Side-chain changes in a minibinder against Dyadobacter YtxJ

The target was the bacillithiol system protein YtxJ from Dyadobacter.

Target sequence: MNWIAINSEEEVQKIHQSGEYSIIYKHSPRCMTSLMAYRQLKMDVSASPEISTPIYIVDVISNRKESMAIADSFRVQHQSPQILVVKNGECIYDASHEAVSLRDTLAHIS

Starting sequence of the 75-residue binder: DPPFTDQFRRDSRRYYRYHVRRGRAGIPLRIFAEIFREAEYDERDTRRVLRRARREVGEDGLVDLRRLLDFVMRR

Folding the sequences together gives this model.
């Protein structure tokens, strides 16, 4: 399991330029739903060792610039918690709040 | 007691919906308490809801999420 922290706008642009699938999780470390969603995602990822798609995490509070750059670059309304599937500079799928689910996210990765 | 803040109410409803979508009517008190201690909500609101949860936890150790949501939403 390899959660990759996004700490710069350069990382956002590298993901945006990638021709491969990427998963981006927007996390609010101070919100009860985001805290619970993150705990659940970690458990579900651990239970799915076959996942080869990189999973990125961005702290929407301490890395606000990067979080907003994701919204701008992929043209998706900023929310937290929010999970996105992106490829070739486009957002293929996103879900927020109670809808954050690894299963649903993976269904959009072929 | 003053009413719960709008933020606390909105987030509590989303938290409840998160668990209901996953078939959960209750969660262990320990997890409930850990989440609220990590969050940065109003200290008074946090203390009030944790006090209520401790009083209402069932013999199975689970906090009834619907009952707590009703408490938070009551005027």
């Amino acid at each position: 399991m390899n959660w990759i922290a996004i700490n710069s706008e350069e990382e956002v642009q590298k993901i945006h330029q990638s021709g491969e699938y990427s998963i981006i999780y927007k996390h609010s470390p101070r919100c009860m739903t985001s805290l619970m969603a993150y705990r659940q995602l970690k458990m579900d990822v651990s239970a799915s060792p076959e996942i080869s798609t990189p999973i990125y995490i961005v702290d929407v509070i301490s890395n606000r610039k990067e979080s907003m750059a994701i919204a701008d670059s992929f043209r998706v309304q900023h929310q937290s918690p929010q999970i996105l599937v992106v490829k070739n500079g486009e957002c293929i799928y996103d879900a927020s709040h109670e809808a954050v689910s690894l299963r649903d996210t993976l269904a959009h990765i072929s | 007691d003053p009413p719960f803040t709008d933020q606390f109410r909105r987030d509590s409803r989303r938290y409840y919906r998160y668990h209901v979508r996953r078939g959960r009517a209750g969660i262990p008190l320990r997890i409930f308490a850990e989440i609220f201690r990590e969050a940065e909500y109003d200290e008074r609101d946090t203390r009030r809801v944790l006090r209520r949860a401790r009083r209402e936890v069932g013999e199975d150790g689970l906090v009834d999420l619907r009952r707590l949501l009703d408490f938070v939403m009551r005027r």

Every structure and every judgment about binding here came from prediction, and none was measured.

The first mutant of the binder was p.Arg14Thr/p.Tyr15Asp, in helix 1. Arg14 had rested against target His97, while Tyr15 had packed against target Met32 and Met36 and hydrogen-bonded through its backbone to Thr33. The predicted verdict was a large loss against the parent, meaning the best design so far. The mutant could not be placed reliably on the target. Putting a carboxylate beside two methionines was plausibly costly, although the two mutations were not separated.

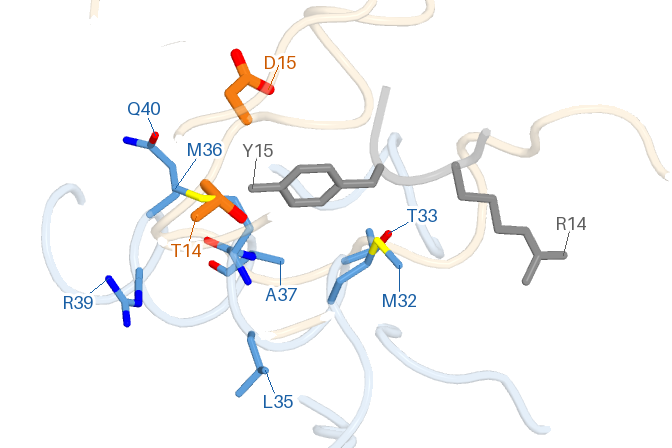
Mutations p.Arg14Thr/p.Tyr15Asp laid onto the parent's pose, with old side chains gray, new ones orange and target residues, including Met32, Thr33 and Met36, blue. Each close-up shows one of several predicted models, with close polar atoms joined by dashes; some don't hold up in repeat predictions, and the text doesn't count them.

In p.Asp11His/p.Arg14Met, helix 1 changed at Asp11, which had touched target Met32, and at Arg14, beside target His97. This mutant was modelled as a much weaker binder than the parent. His11 lay against target Cys31 and Met32, and Met14 still reached His97, so the contacts did not explain the drop.

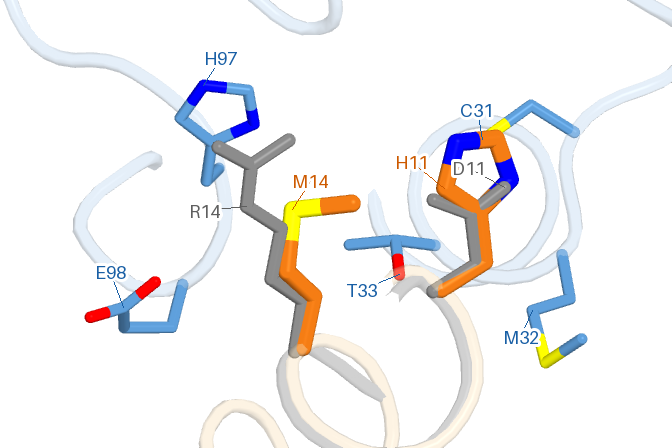
Mutations p.Asp11His/p.Arg14Met with target Cys31, Met32, Thr33, His97 and Glu98.

The mutant p.Ile31Val/p.Tyr41Trp altered helix 2 and the following loop. Ile31 had grazed target Met36 and Arg39, and Tyr41 had packed against target Met32 and hydrogen-bonded to its backbone. The pair was predicted to make a far poorer binder. No dependable pose emerged. The larger indole may have been hard to accommodate, though the shortened side chain at 31 could also have contributed.

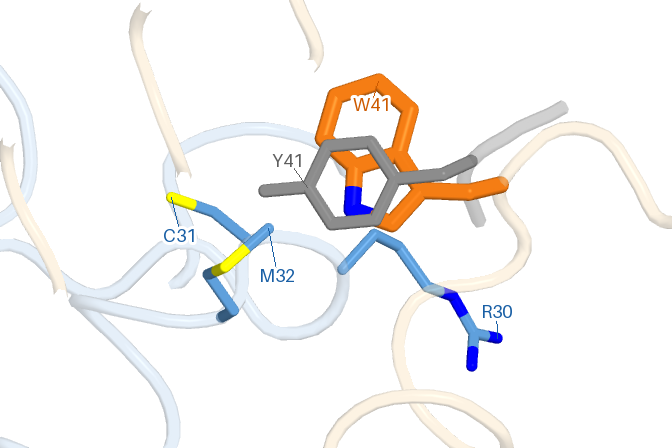
Mutation p.Tyr41Trp laid onto the parent's pose, with target Arg30, Cys31 and Met32.

Next came p.Tyr18Ile/p.Glu38Ile. Tyr18 in helix 1 had lain across target Thr33, Met36, Ala37 and Glu98, and Glu38 in helix 2 had touched target Leu35 and formed a salt bridge with Arg39. With both mutations present, the binder's hold was expected to loosen greatly. The complex was too uncertain for contacts to be read. One likely difficulty was that a short, branched isoleucine could not span the surface the ring had covered.

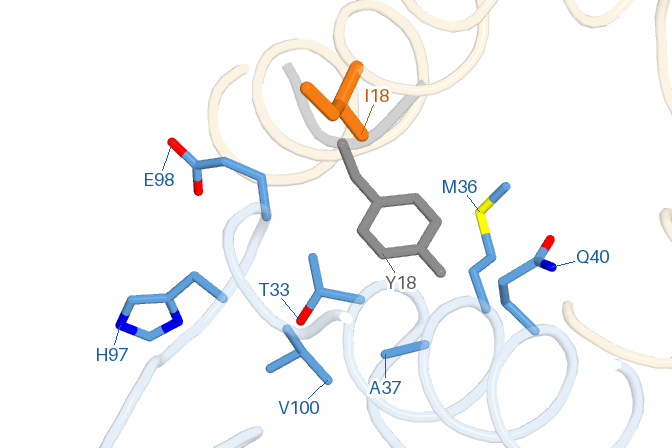
Mutation p.Tyr18Ile with target residues including Thr33, Met36, Ala37 and Glu98.

The single mutation p.Tyr15Phe removed the hydroxyl from the helix 1 ring that sat against target Met32 and Met36. In the prediction it seemed to favor complex formation, and this mutant became the parent. Phe15 kept both methionine contacts and its backbone hydrogen bond to target Thr33. Since the contacts were unchanged, the reason could only be inferred: a hydroxyl pays to leave water, and this nonpolar patch probably gave it nothing in return.

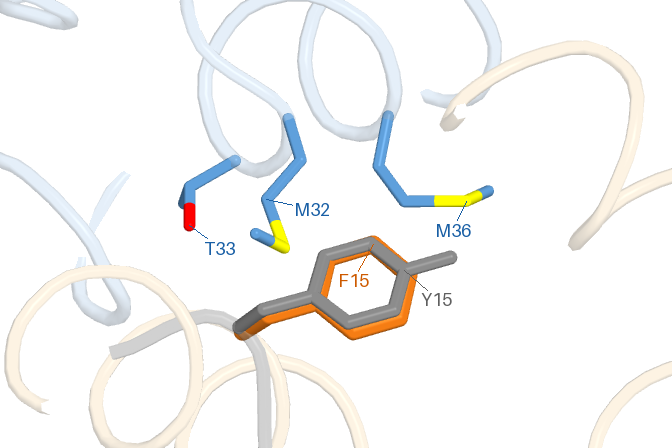
Mutation p.Tyr15Phe with target Met32, Thr33 and Met36.

In p.Arg14His/p.Glu56Leu, Arg14 had leaned on target His97, whereas Glu56 in helix 3 had made no lasting contact with the target. The computed verdict was a gain, and both mutations were carried forward. His14 retained His97, added packing against target Thr33 and hydrogen-bonded to Glu98. The backbone of binder Asp11 also bonded to target Thr33, and binder Ala39 met target Arg30. Leu56 stayed out of the interface, so the compact, polar imidazole was the likelier cause, although no mutant isolated it.

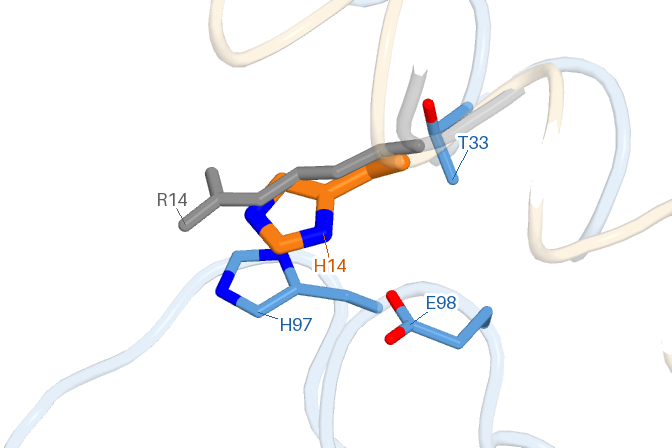
Mutation p.Arg14His with target Thr33, His97 and Glu98.

The mutant p.Asp11Glu/p.His19Asn changed two helix 1 residues. Asp11 had touched target Met32 and bonded through its backbone to Thr33, and His19 had rested on target Met36. It was modelled as neither stronger nor weaker, and the parent stayed. Glu11 reached target Cys31 and hydrogen-bonded to both the backbone and side chain of Thr33. Asn19 only brushed target Met36, which binder Ile27 now contacted. Small gains and losses may have cancelled.

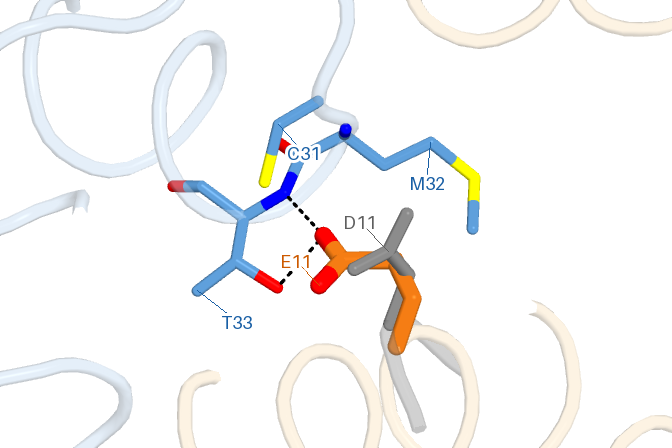
Mutation p.Asp11Glu with target Cys31, Met32 and Thr33.

With p.Phe15Ile/p.Glu38Leu, aliphatic residues replaced the ring on target Met32 and Met36 and the acid beside target Leu35 and Arg39. This was predicted to leave a much poorer binder. Ile15 still touched both methionines but lacked the backbone bond to target Thr33, and Leu38 kept Leu35 without the salt bridge. A beta-branched residue, less suited to a helix and less broad than a ring, may have seated helix 1 badly, despite some new contacts elsewhere.

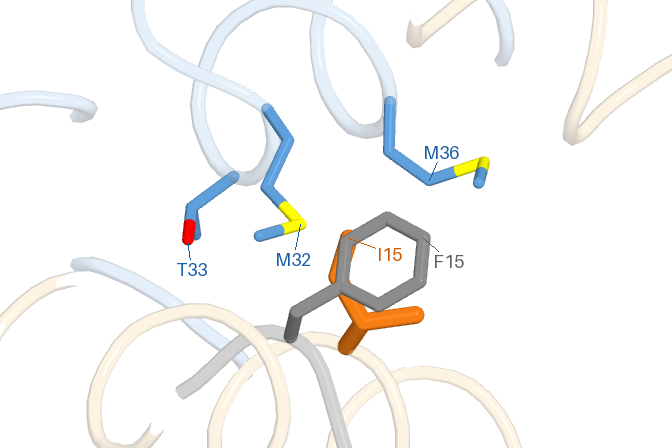
Mutation p.Phe15Ile with target Met32, Thr33 and Met36.

In p.Ser12Met/p.Tyr18Phe, both in helix 1, Ser12 had scarcely reached target Met32, and Tyr18 had covered target Met36, Ala37 and Glu98. Predicted complex formation seemed about unaffected, and the pair was not retained. Met12 packed against Met32, while Phe18 kept the old ring's partners and added target Gln40. This suggested that the ring at 18 mattered more than its hydroxyl.

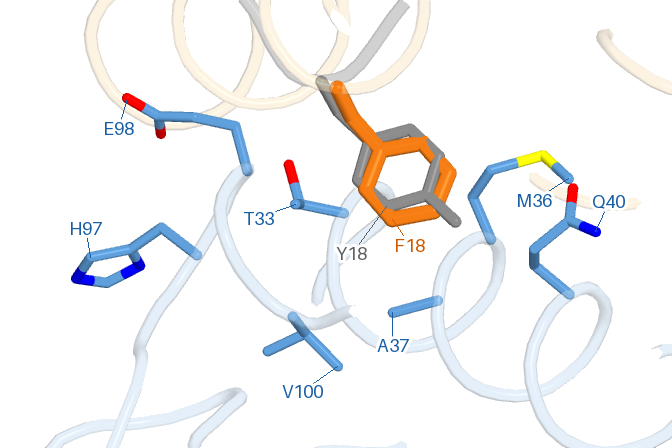
Mutation p.Tyr18Phe with target residues including Met36, Ala37, Gln40 and Glu98.

The mutation p.Phe15Tyr returned the hydroxyl to the ring lying on target Met32 and Met36, now in a parent carrying His14 and Leu56. The predicted verdict was a large loss. Tyr15 made the same contacts as phenylalanine, although binder Ala39 came away from target Arg30. Having been tested alone in both directions, the hydroxyl appeared to be a real penalty in the models, presumably because of its nonpolar surroundings.

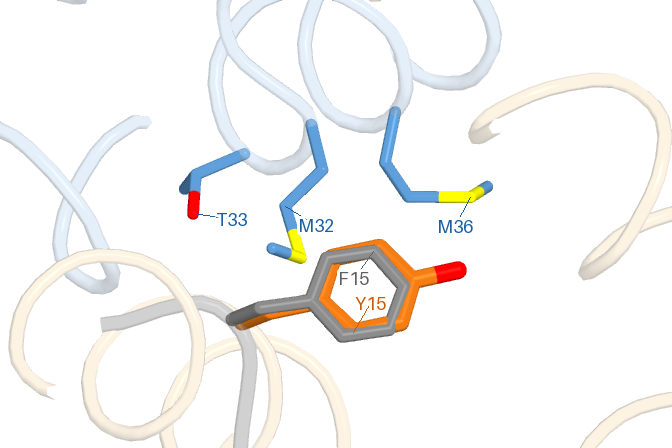
Mutation p.Phe15Tyr with target Met32, Thr33 and Met36.

The next mutant was p.His14Leu/p.Ala39Ile. His14 had touched target Thr33 and His97 and bonded to Glu98, and Ala39 in the loop had touched target Arg30. It was computed to be far weaker than the parent. Ile39 spread over target Arg30, Met32 and Leu35, but Leu14 merely skimmed Thr33 and Met36. Salt bridges from binder Arg21 to target Asp104 and from binder Glu38 to target Arg39 also disappeared. Leucine's inability to hydrogen-bond may have mattered, or the bulkier loop may have shifted the binder.

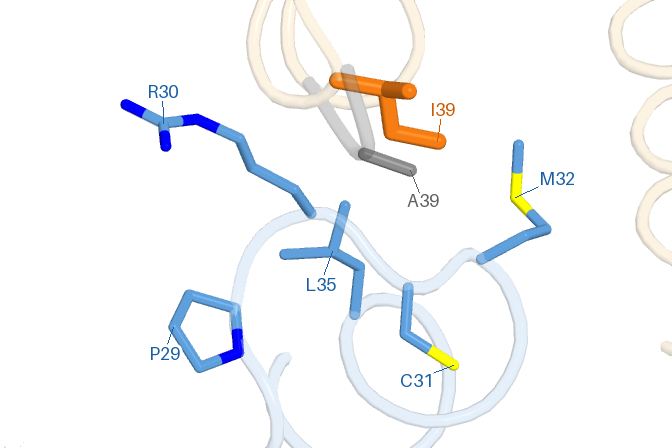
Mutation p.Ala39Ile with target Pro29, Arg30, Cys31, Met32 and Leu35.

The mutation p.Glu38Lys reversed the charge of the helix 2 residue that had touched target Leu35 and paired with Arg39. It was predicted to leave binding about unchanged, and the parent was kept. Lys38 still lay against Leu35, but the salt bridge was gone, as was the contact of binder Ile35 with target Arg39. The bridge therefore seemed to be worth little, as is common when water competes for both charges.

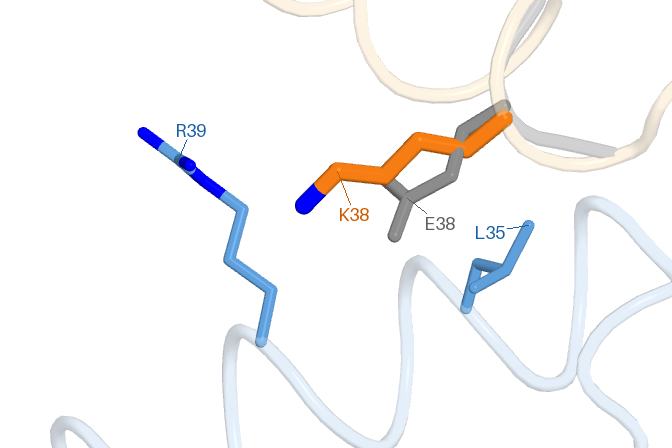
Mutation p.Glu38Lys with target Leu35 and Arg39.

In p.His14Lys/p.Phe36Arg, long cationic side chains replaced His14, the partner of target Thr33, His97 and Glu98, and Phe36 in helix 2, a partner of target Met32. With these in place, the hold on the target was expected to loosen sharply. Lys14 made only glancing contacts and no bond to Glu98. Arg36 still touched Met32, but binder Phe8 no longer did. A flexible amine apparently could not stand in for the imidazole, and a charge beside the methionine may have added to the cost.

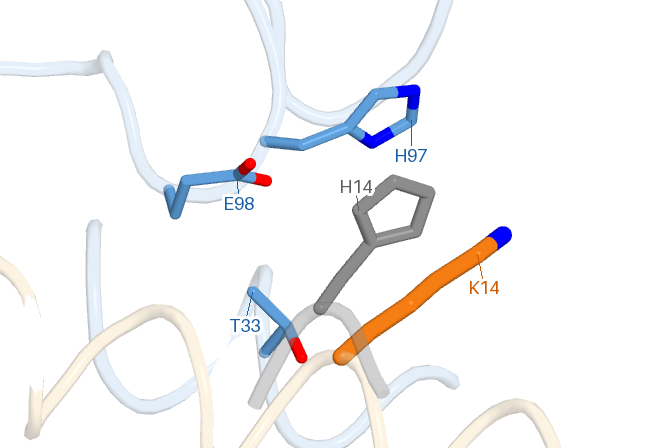
Mutation p.His14Lys with target Thr33, His97 and Glu98.

The mutant p.Ser12Phe/p.Glu43Arg changed Ser12, at the fringe of target Met32, and Glu43 in helix 3, which had no consistent target partner. Modelled complex formation seemed much the same, and neither mutation was kept. Phe12 packed against Met32 and Arg43 remained uninvolved. Binder Glu40 gained a backbone bond with target Arg30, while binder Glu38 lost its salt bridge. As with methionine, a larger residue at 12 added contact without evident benefit.

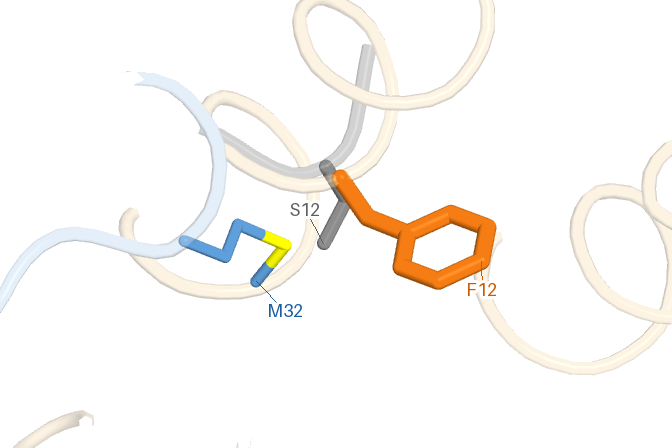
Mutation p.Ser12Phe with target Met32.

In p.Arg21Phe/p.Glu38His, each old residue had held a salt bridge: Arg21 in helix 1 with target Asp104, while touching Ala99, and Glu38 with target Arg39, while touching Leu35. The computed verdict was a heavy loss. Phe21 hardly reached target Glu98, His38 kept only Leu35, and binder His14 lost its bond to Glu98. Since position 38 had tolerated lysine, the likelier culprit was a nonpolar ring facing an acidic patch, though this was not tested alone.

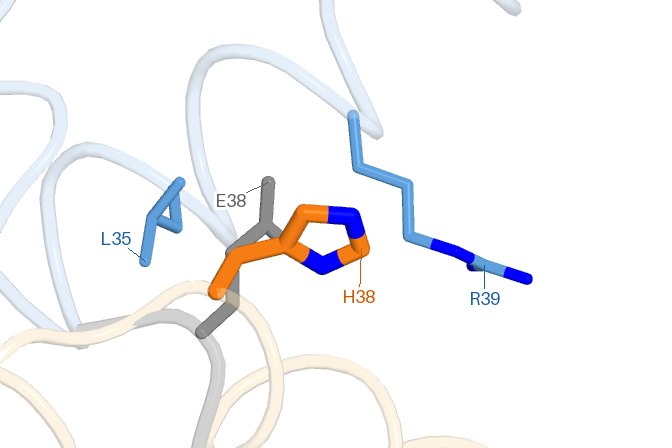
Mutation p.Glu38His with target Leu35 and Arg39.

The mutant p.Arg21Lys/p.Tyr41Glu replaced the arginine beside target Ala99 and Asp104 and the loop tyrosine that had packed against and bonded to target Met32. It was predicted to be about as strong as the parent, which stayed. Lys21 lay along target Glu98 and Ala99 without the salt bridge, and Glu41 just grazed target Arg30. Neither that bridge nor the tyrosine's contacts seemed essential, and lysine may have preserved a general attraction to the acidic patch.

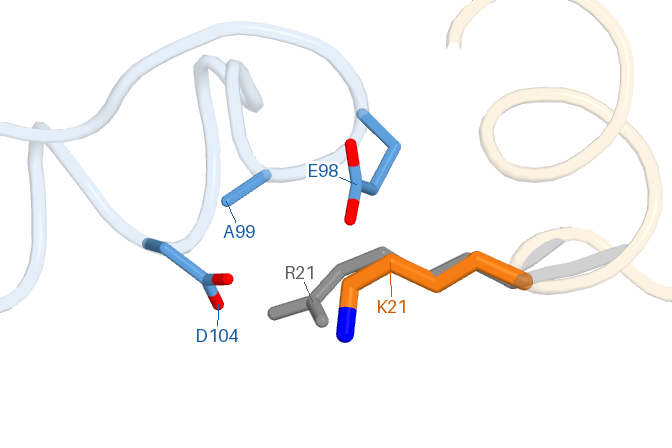
Mutation p.Arg21Lys with target Glu98, Ala99 and Asp104.

In p.His19Phe/p.Tyr41Leu, nonpolar residues replaced His19, on target Met36, and Tyr41, on target Met32. The pair was predicted to make a poorer binder. Each new residue kept its methionine contact, but Leu41 lacked the tyrosine's hydrogen bond. Binder Phe8 lost target Met32, and binder Asp11 and His14 lost contacts with target Thr33. Those changes along helix 1 suggested that the larger ring at 19 might have nudged it out of position.

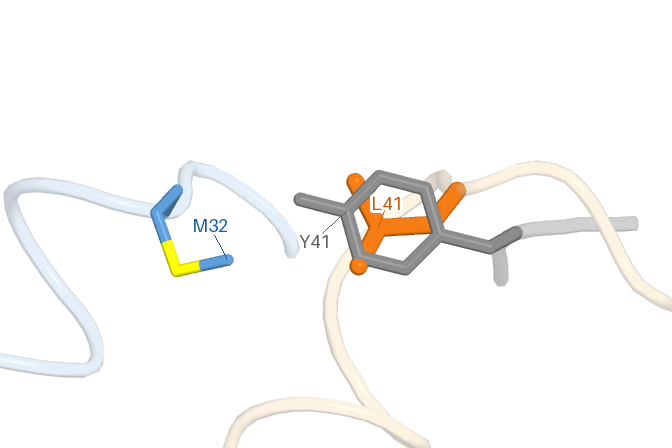
Mutation p.Tyr41Leu with target Met32, the parent laid onto the mutant's pose.

The mutant p.Phe36Ile/p.Tyr41Ile exchanged two aromatic residues that had packed against target Met32, with Tyr41 also bonding to its backbone. With both isoleucines present, the binder's hold was expected to tighten, and this became the parent. Ile36 kept Met32, whereas Ile41 only brushed it and target Arg30. Binder Phe32 now reached target Met32, binder Asp11 touched target Cys31, and binder Glu40 made a backbone-to-backbone hydrogen bond with target Pro29. Smaller side chains perhaps let their neighbors settle closer, but neither mutation could be credited alone.

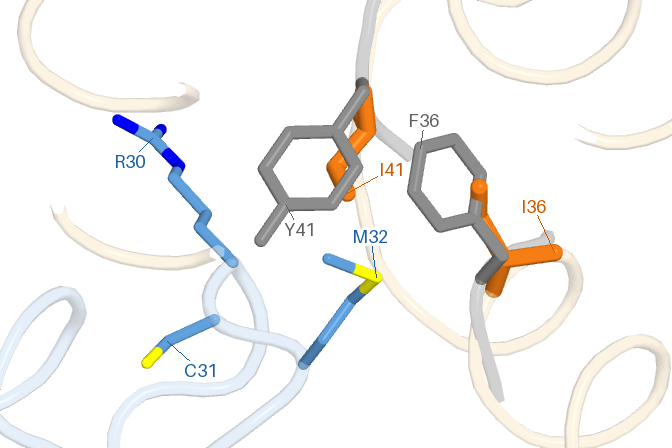
Mutations p.Phe36Ile/p.Tyr41Ile with target Arg30, Cys31 and Met32.

In p.Phe15Ile/p.His19Val, beta-branched residues replaced Phe15, on target Met32 and Met36, and His19, on Met36. The prediction was that they disfavored complex formation. Ile15 kept both methionines and the backbone bond to target Thr33, but Val19 nearly lost Met36, and binder Glu40 came away from target Pro29. Thinner coverage of the methionines or a less stable helix 1 could have been responsible.

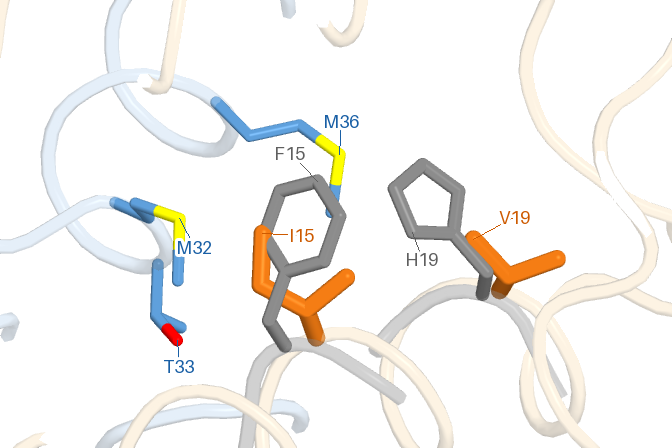
Mutations p.Phe15Ile/p.His19Val with target Met32, Thr33 and Met36.

The best design overall was p.Arg14His/p.Tyr15Phe/p.Phe36Ile/p.Tyr41Ile/p.Glu56Leu. It was predicted to bind far better than the starting design, and its interface was modelled with confidence.

Final sequence: DPPFTDQFRRDSRHFYRYHVRRGRAGIPLRIFAEIIREAEIDERDTRRVLRRARRLVGEDGLVDLRRLLDFVMRR

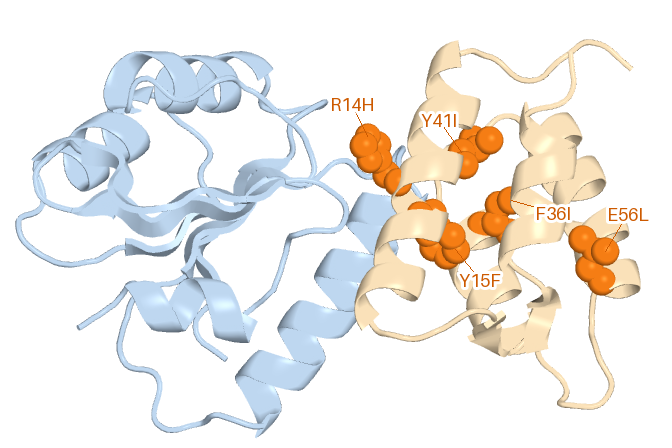
The whole final complex, with the target pale blue, the binder pale orange and the side chains that differ from the start as orange spheres.

Taken together, the predictions favored a largely nonpolar cover over target Met32 and Met36, supplied by binder Phe8, Phe15, Tyr18, Phe32, Ile35 and Ile36, with His19 alongside. The clearest preference was for phenylalanine over tyrosine at 15. Paired mutations pointed less firmly to an aromatic ring at 18, histidine at 14, a positive side chain at 21, and isoleucines together at 36 and 41. Around this core, the favored design made polar contacts from binder Asp11 to target Thr33, binder His14 to target Glu98, binder Arg22 to the backbone of target Glu98 and Val100, and binder Glu34 to target Arg39, although positions 22 and 34 were never varied.

The predictions gave little reward for bulk at binder position 12 or for the salt bridge at 38. They disfavored a hydroxyl on the ring at 15 and, with the caution that each came with a second mutation, aspartate or isoleucine at 15, threonine, methionine, leucine or lysine at 14, isoleucine at 18, phenylalanine or valine at 19, phenylalanine at 21, arginine at 36 and tryptophan at 41.